Client: The target is an extradiol dioxygenase from Mycobacterium sp.

Target sequence: MAYTVENVGALLDRYVRLRDQEIAPAVCIAHGVTTSIYYQDPDANFVETQIDNFSTPADATNYMLGPEYANDSVGPAFDPEAMLAARRAGTSVEELIGRAWSLQAGLPDPMSILVGA

Starting minibinder: VASRPFHFEGDFPEEVEEVIRILPEKGAQFRRLLERFEGKPPSPSTIRLLRLLLGMIMREARR

Here is the predicted structure of the unmutated complex.
Amino acid sequence: MAYTVENVGALLDRYVRLRDQEIAPAVCIAHGVTTSIYYQDPDANFVETQIDNFSTPADATNYMLGPEYANDSVGPAFDPEAMLAARRAGTSVEELIGRAWSLQAGLPDPMSILVGA
Amino acid sequence: VASRPFHFEGDFPEEVEEVIRILPEKGAQFRRLLERFEGKPPSPSTIRLLRLLLGMIMREARR
């Protein structure tokens, strides 16, 4: 089940609430059209909390027709603690949802993270 | 989306075998992930993520 939240603040507030209850994400992925945090329920099914990164469907479609999506339609993993710290330090939403920022965490690809967990 | 749809019940085993033949490490990883859903059909969100991951691996295998 995927739950779309209003903005990056809401995404990270939910991450913090679950973290404080000792519930860790299975993986966090910068898909490009969304920024998503995945959890697993007791049956191993994924539950996704996400933000829509584009305000219009046309802009999301244009991203998906572009070279970044063609090269990597899944997107890189990101570190939610790093995102939380960067947002608190004033990093813009546009930067936080971008591929380049996510890659700075140096994380394995999303498949490797999921299997290793 | 532009590519052929994957049918979870019918297409996953055959596509995983193809990927294991070409990219054995990635294929084995994906199979281990699929095994986590033993005995119950995955939720729609699970199917969507698995489809995205398989699509990524298939594109790598085609290179």

All structures and outcomes here are computed predictions, with no binding measurements behind them.

The first candidate makes Phe30Glu and Arg32Asn in the binder's second helix. Phe30 rests on target Met111, and Arg32 grazes target Val115. Would it outcompete the starting design?

Consultant: No, it is predicted to lose heavily, and no reliable binding arrangement emerges. A charged glutamate is probably a poor partner for greasy methionine, though either edit could be responsible.

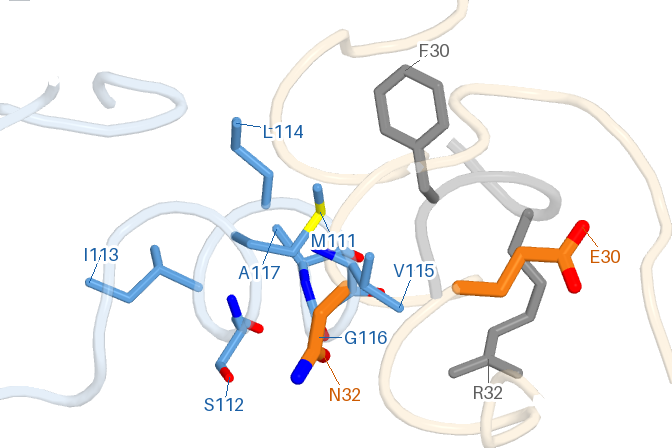
Phe30Glu and Arg32Asn overlaid on the starting pose near target Met111 and Val115, with old side chains gray, new ones orange and target residues blue. In every panel, a dashed line is a polar contact in that particular model; a bond that most other predictions lack is treated as absent in the text.

Client: Binder Arg36 hydrogen-bonds to target Leu114's backbone, and Lys40, in the following loop, brushes target Asp43. Is binding lower or higher after Arg36Tyr and Lys40Arg?

Consultant: Lower, the prediction says, with the binder's placement uncertain. Lys40Arg keeps its charge, so I suspect tyrosine, which may not reproduce arginine's long, flexible reach to the backbone.

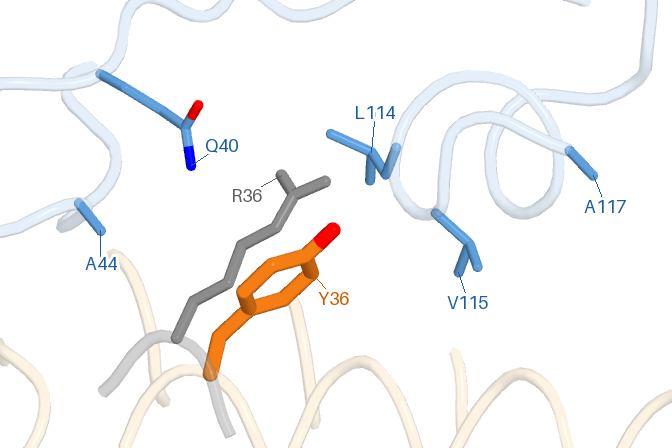
Arg36Tyr beside target Ala44 and Leu114.

Client: Arg36Asp replaces that same arginine, while Leu49Gln changes a third-helix residue lying against target Tyr38 and Phe46. Is this candidate worse at binding?

Consultant: Yes, far worse in the prediction, with no dependable pose. Aspartate cannot donate arginine's hydrogen bond, and glutamine brings a polar group to an aromatic patch. Both could hurt.

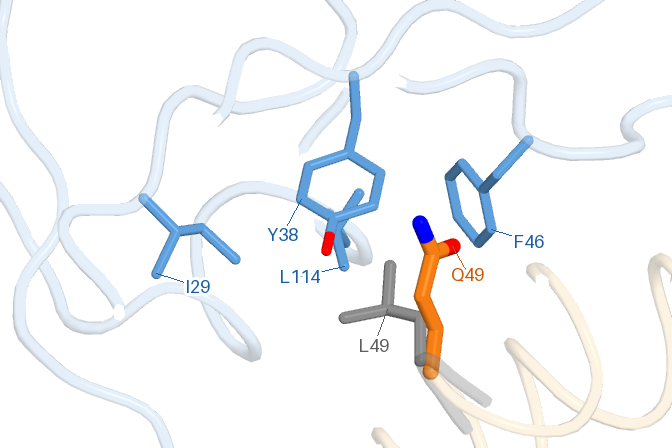
Leu49Gln overlaid on the starting pose near target Tyr38 and Phe46.

Client: Binder Leu33, in the second helix, meets target Leu114, and loop residue Pro42 skims target Asn45. Would Leu33Ile with Pro42Leu outcompete the running best?

Consultant: No, it is expected to fall far behind, and its position is unresolved. Isoleucine branches closer to the backbone and may fit poorly, while removing proline may loosen the loop.

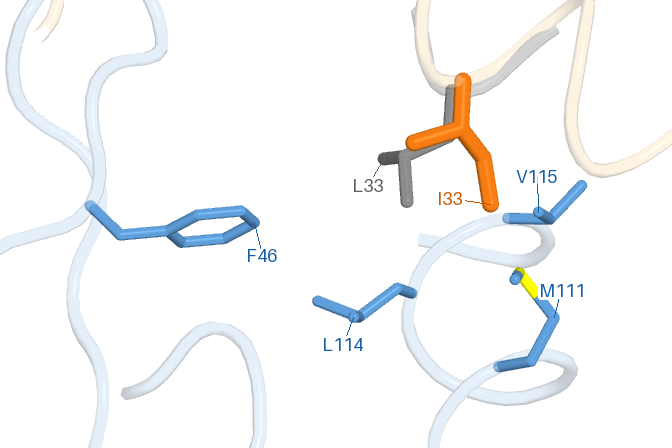
Leu33Ile overlaid on the starting pose near target Met111 and Leu114.

Client: Pro42Glu and Ser43Asn both alter that loop. Pro42 only skims target Asn45, whereas Ser43 leans on it and bonds to it through the binder's backbone. Lower or higher binding?

Consultant: Predicted binding is lower. With no trustworthy pose, contacts cannot explain why, although losing proline's rigidity is again a possibility.

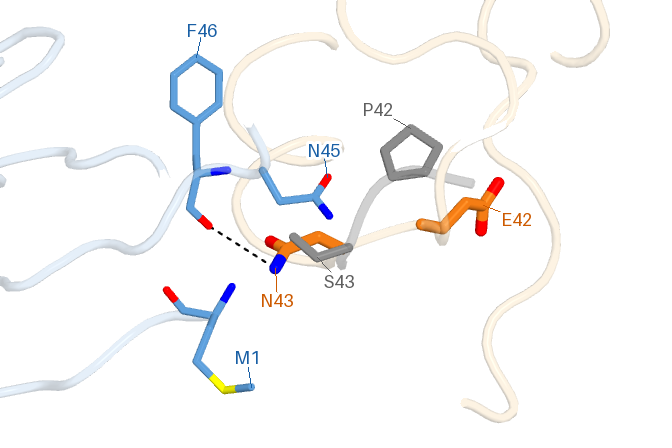
Pro42Glu and Ser43Asn near target Asn45 and Phe46.

Client: Lys26Tyr, in the second helix, comes with Lys40Tyr. These lysines lightly touch target Asp109 and Asp43, respectively. Is the candidate worse?

Consultant: Yes, it is predicted to be worse, and it finds no convincing placement. Both edits remove a positive charge near an aspartate, which may matter even where contact is light.

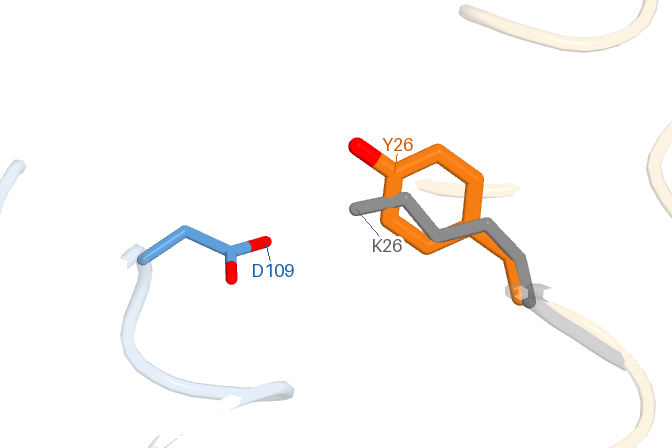
Lys26Tyr near target Asp109.

Client: Phe30Tyr changes the ring on target Met111, and Ser43Asn changes the loop residue against target Asn45. Would this pair outcompete the running best?

Consultant: Yes, plausibly it would, and this predicted gain makes it the running best. Tyr30 still covers target Met111. Asn43 keeps serine's contacts and adds a hydrogen bond to target Phe46's backbone, perhaps because its amide reaches farther. Ser43Asn also appeared in a losing pair, so context matters.

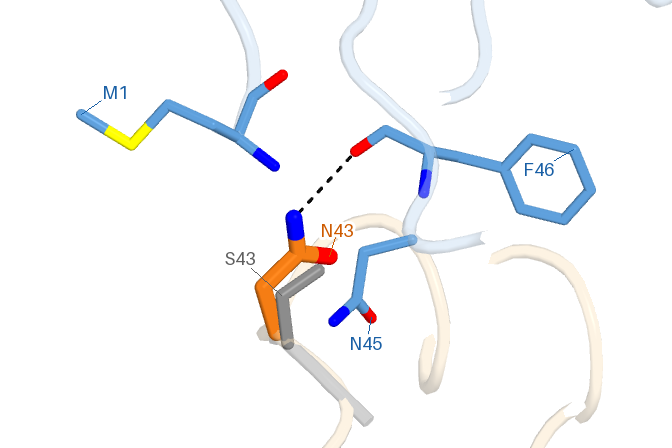
Ser43Asn beside target Asn45 and Phe46.

Client: Now come Asn43Leu and Met56Phe. Asn43 bonds to target Asn45 and Phe46, and Met56, in the third helix, touches target Val74. Does binding go down or up?

Consultant: Down, as modelled. Leu43 holds on to target Asn45, but its nonpolar side chain loses the bond to Phe46. Phe56 contacts target Val74 and Asp72, an awkward neighbour for a hydrophobic ring. Binder Ser45 also shifts a backbone-directed bond from target Ala2 to Phe46. Either edit could explain the drop.

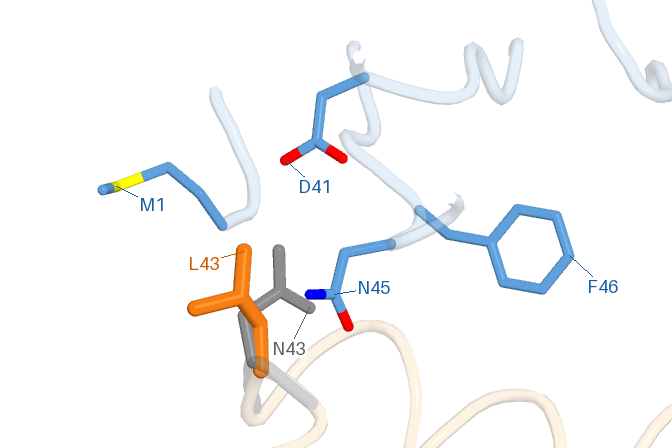
Asn43Leu beside target Asn45 and Phe46.

Client: Tyr30Phe restores the original ring on target Met111, and Met56Arg replaces the methionine on target Val74. Is this worse than the running best?

Consultant: No, it is predicted to be equivalent, so neither edit is kept. Phe30 preserves the packing. Arg56 stays on target Val74 and forms salt bridges with Asp72 and Asp109. Their benefit may be offset by the cost of stripping water from charged groups.

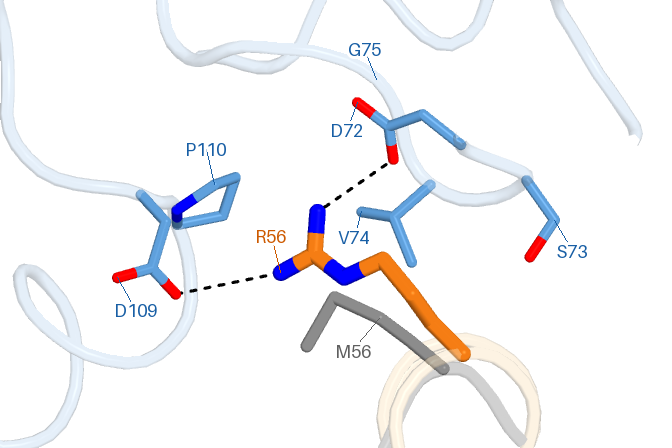
Met56Arg among target Asp72, Val74 and Asp109.

Client: Binder Phe37, ending the second helix, lies on target Ala44 and Phe46, while Leu49 meets target Tyr38 and Phe46. Would Phe37Ile with Leu49Phe come out ahead?

Consultant: No, a large loss is predicted, without a credible pose. Both positions stay hydrophobic, so shape probably matters: isoleucine gives up a broad ring, and phenylalanine may crowd the target's aromatics.

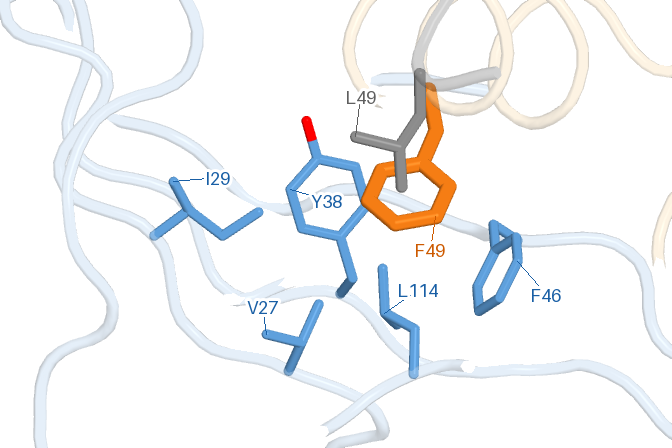
Leu49Phe near target Tyr38 and Phe46.

Client: Arg32Tyr and Leu33Phe put rings where the binder grazes target Val115 and presses on target Leu114. Is binding lower or higher?

Consultant: Much lower by prediction, and the binder has no well-defined position. As with isoleucine, phenylalanine may be the wrong shape for position 33, but neither appears without a second edit.

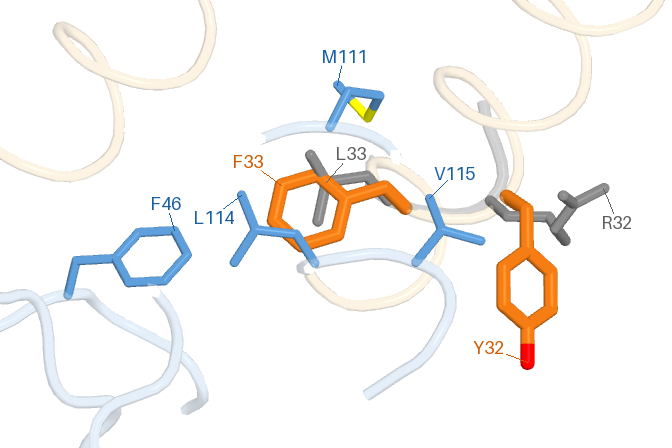
Arg32Tyr and Leu33Phe near target Leu114 and Val115.

Client: Phe37Tyr changes the ring on target Ala44 and Phe46. Leu53Phe changes a third-helix residue touching target Val74 and Met111. Is this candidate worse?

Consultant: No, it is predicted to be better, and both edits carry forward. Tyr37 gives up touching target Phe46 but stays on Ala44 and hydrogen-bonds to its backbone. Phe53 keeps leucine's partners and reaches target Pro110 and Leu114, apparently filling a hydrophobic hollow. Meanwhile, binder Leu33 moves from target Leu114 to Val115, and binder Asn43 loses its bond to target Phe46. Either edit, or both, could supply the gain.

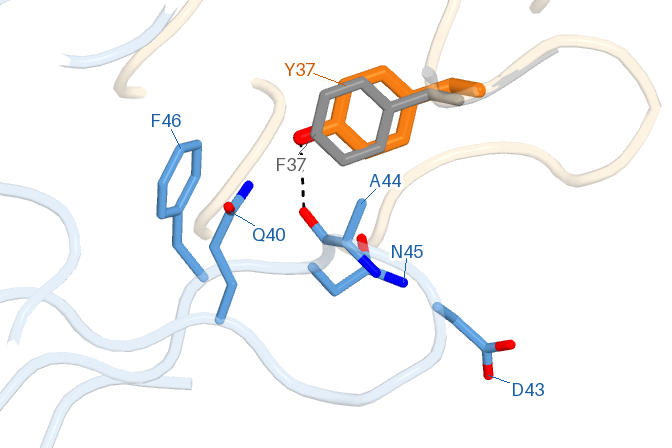
Phe37Tyr beside target Ala44 and Phe46.

Client: Next are Phe12Trp and Gln29Met. Phe12, in the first helix, has no lasting target contact. Gln29, in the second, touches target Met111 and Val115 and hydrogen-bonds to Ser112. Would this outcompete the running best?

Consultant: Plausibly not; their predicted binding is evenly matched, and the running best stays. Trp12 remains off the interface. Met29 lies against target Met111 and Ser112 without the hydrogen bond, suggesting that bond is dispensable.

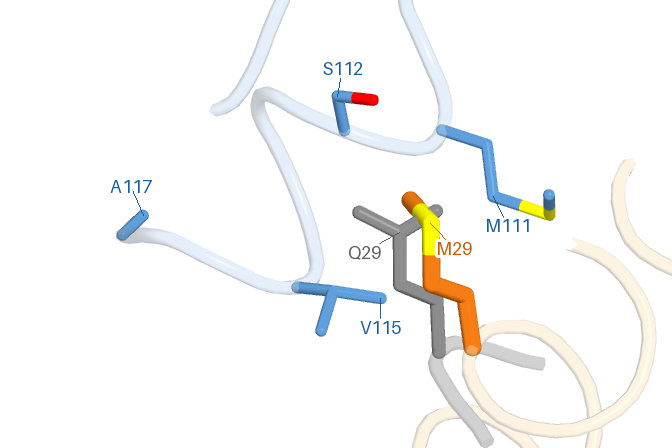
Gln29Met beside target Met111, Ser112 and Val115.

Client: Tyr37Ala removes the ring bonded to target Ala44, and Leu49Tyr replaces the leucine on target Tyr38 and Phe46. Lower or higher binding?

Consultant: Far lower in the prediction, with no reliable pose. Alanine cannot provide tyrosine's packing or hydroxyl, and position 49 may lack room for a ring. Every candidate replacing Leu49 so far loses heavily, though each carries another suspect edit.

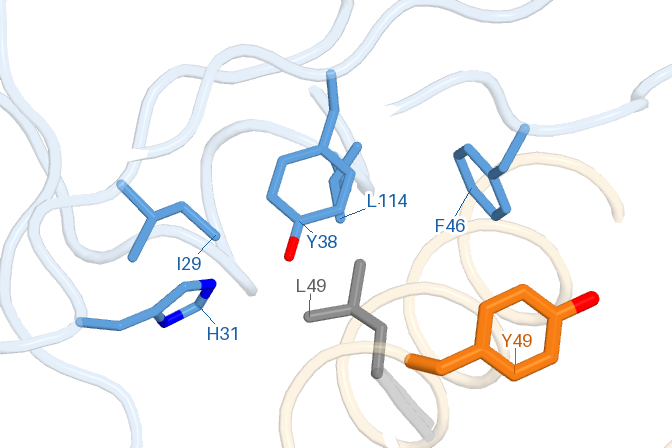
Leu49Tyr near target Tyr38 and Phe46.

Client: Asn43Ser reverts the residue against target Asn45. Leu52Ile alters a third-helix residue that just reaches target His31, Ser73 and Val74. Is the pair worse?

Consultant: Yes, predicted binding is worse. Ser43 retains the contacts with target Asn45, and Ile52 settles onto target Val74, so the contacts do not explain the loss. Isoleucine's weaker preference for helices might contribute.

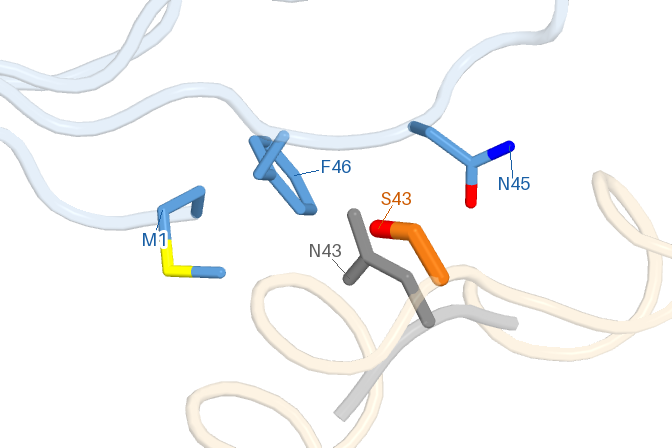
Asn43Ser beside target Asn45 and Phe46.

Client: Binder Arg36 now touches target Ala44 besides bonding to Leu114's backbone, and binder Pro42 still skims target Asn45. Would Arg36Gln with Pro42Glu beat the running best?

Consultant: No, it is expected to lose by a wide margin. The binder shifts, leaving Gln36 only brushing target Val115 and Glu42 without a stable contact. Binder Tyr37 and Asn43 lose their hydrogen bonds to target Ala44 and Asn45, and binder Lys40 loses its salt bridge to target Asp43. New packing on target Met111 and Phe46 does not compensate. Arginine and proline may both help hold this region in place.

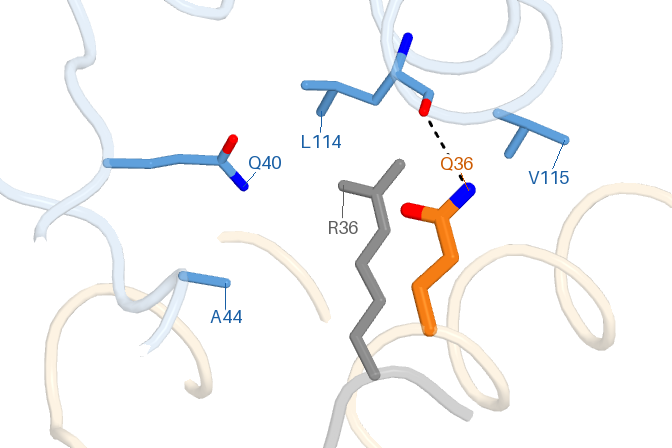
Arg36Gln near target Ala44, Leu114 and Val115.

Client: Arg36Ile replaces the arginine spanning target Ala44 and Leu114. Phe53Tyr adds a hydroxyl to the ring among target Val74, Pro110, Met111 and Leu114. Is binding lower or higher?

Consultant: The prediction is much lower, with no settled placement. Isoleucine's side chain cannot hydrogen-bond, and tyrosine may bury its hydroxyl without a partner.

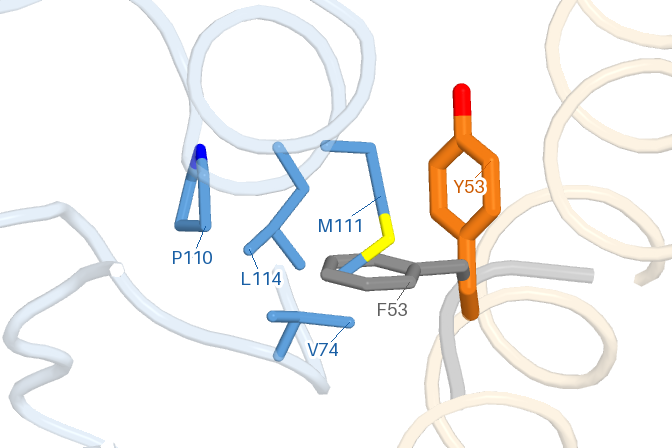
Phe53Tyr among target Val74, Pro110, Met111 and Leu114.

Client: Ser45Thr and Met56Asn both sit in the third helix. Ser45 touches target Met1 and bonds to its backbone, and Met56 rests on target Val74. Is this candidate worse?

Consultant: No, it is predicted to be better and becomes the running best. Thr45 bonds to the backbones of target Met1 and Ala2 and packs against Met1 and Phe46, probably helped by its extra methyl. Asn56 keeps touching target Val74 and hydrogen-bonds to Asp72 and Ser73, including the latter's backbone. A compact amide seems to suit that polar loop. Binder Asn43 also regains its bond to target Phe46. The edits' separate contributions are unknown.

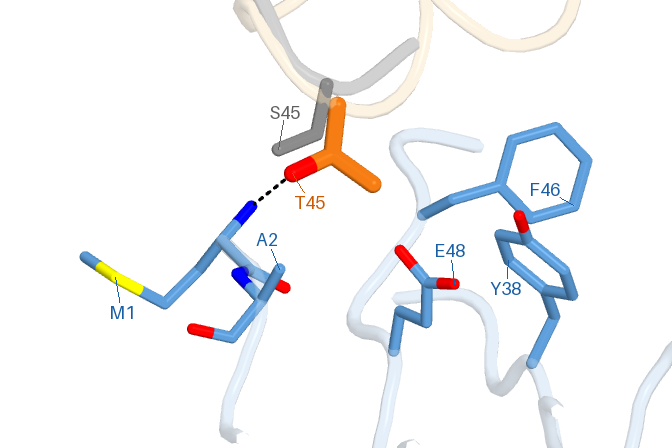
Ser45Thr beside target Met1, Ala2 and Phe46.

Client: Binder Tyr30 covers target Met111, and Lys40 lies against target Asp43. Would Tyr30Phe with Lys40Arg outcompete the running best?

Consultant: Plausibly not; they are predicted to be about level, so neither edit is kept. Phe30 maintains the packing, and Arg40 stays on target Asp43 while adding a bond to its backbone. Either ring and either positive side chain seem acceptable.

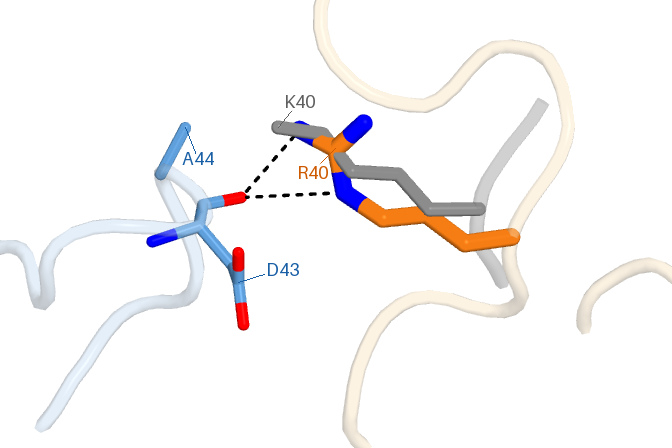
Lys40Arg beside target Asp43 and Ala44.

Client: Which design is best overall?

Consultant: The one carrying Phe30Tyr, Phe37Tyr, Ser43Asn, Ser45Thr, Leu53Phe and Met56Asn. It is predicted to bind far better than the start, with a confidently modelled interface.

Final sequence: VASRPFHFEGDFPEEVEEVIRILPEKGAQYRRLLERYEGKPPNPTTIRLLRLFLGNIMREARR

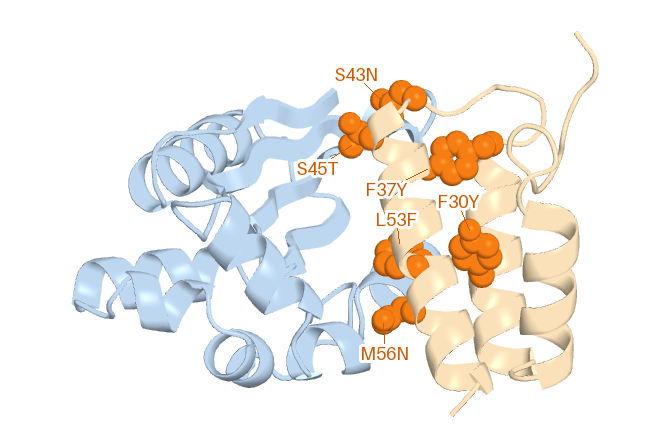
The final complex, with the target pale blue, the binder pale orange and side chains that differ from the start as orange spheres.

Client: What does this target want from a binder?

Consultant: The predictions favor well-fitted hydrophobic side chains bordered by hydrogen bonds, though paired edits make each position's preference an inference. Against the target's helical patch around Met111 and Leu114, they favor phenylalanine or tyrosine at binder position 30, leucine at 33 and phenylalanine at 53, supported by Ile57. Against target Tyr38 and Phe46, they favor leucine at binder position 49.

Around that core, they favor side chains that can bond to exposed target backbone: binder Arg36 to target Leu114, Tyr37 to target Ala44, Asn43 and Thr46 to target Phe46, and Thr45 to target Met1 and Ala2. Binder Asn56 suits the loop at target Asp72 and Ser73. At the margins, binder position 40 takes lysine or arginine, position 29 takes glutamine or methionine, and binder Arg48, Arg59 and Arg63 meet target Glu48, Ser73 and Asn71, respectively.

The predictions discourage replacing binder Arg36, Leu33, Leu49 or Pro42, since every candidate that does so loses. They also argue against an acid at binder position 30, losing the ring at 37, or adding a hydroxyl at 53. Extra bulk or new salt bridges do not ensure a predicted gain; the side chain apparently has to fit its particular site.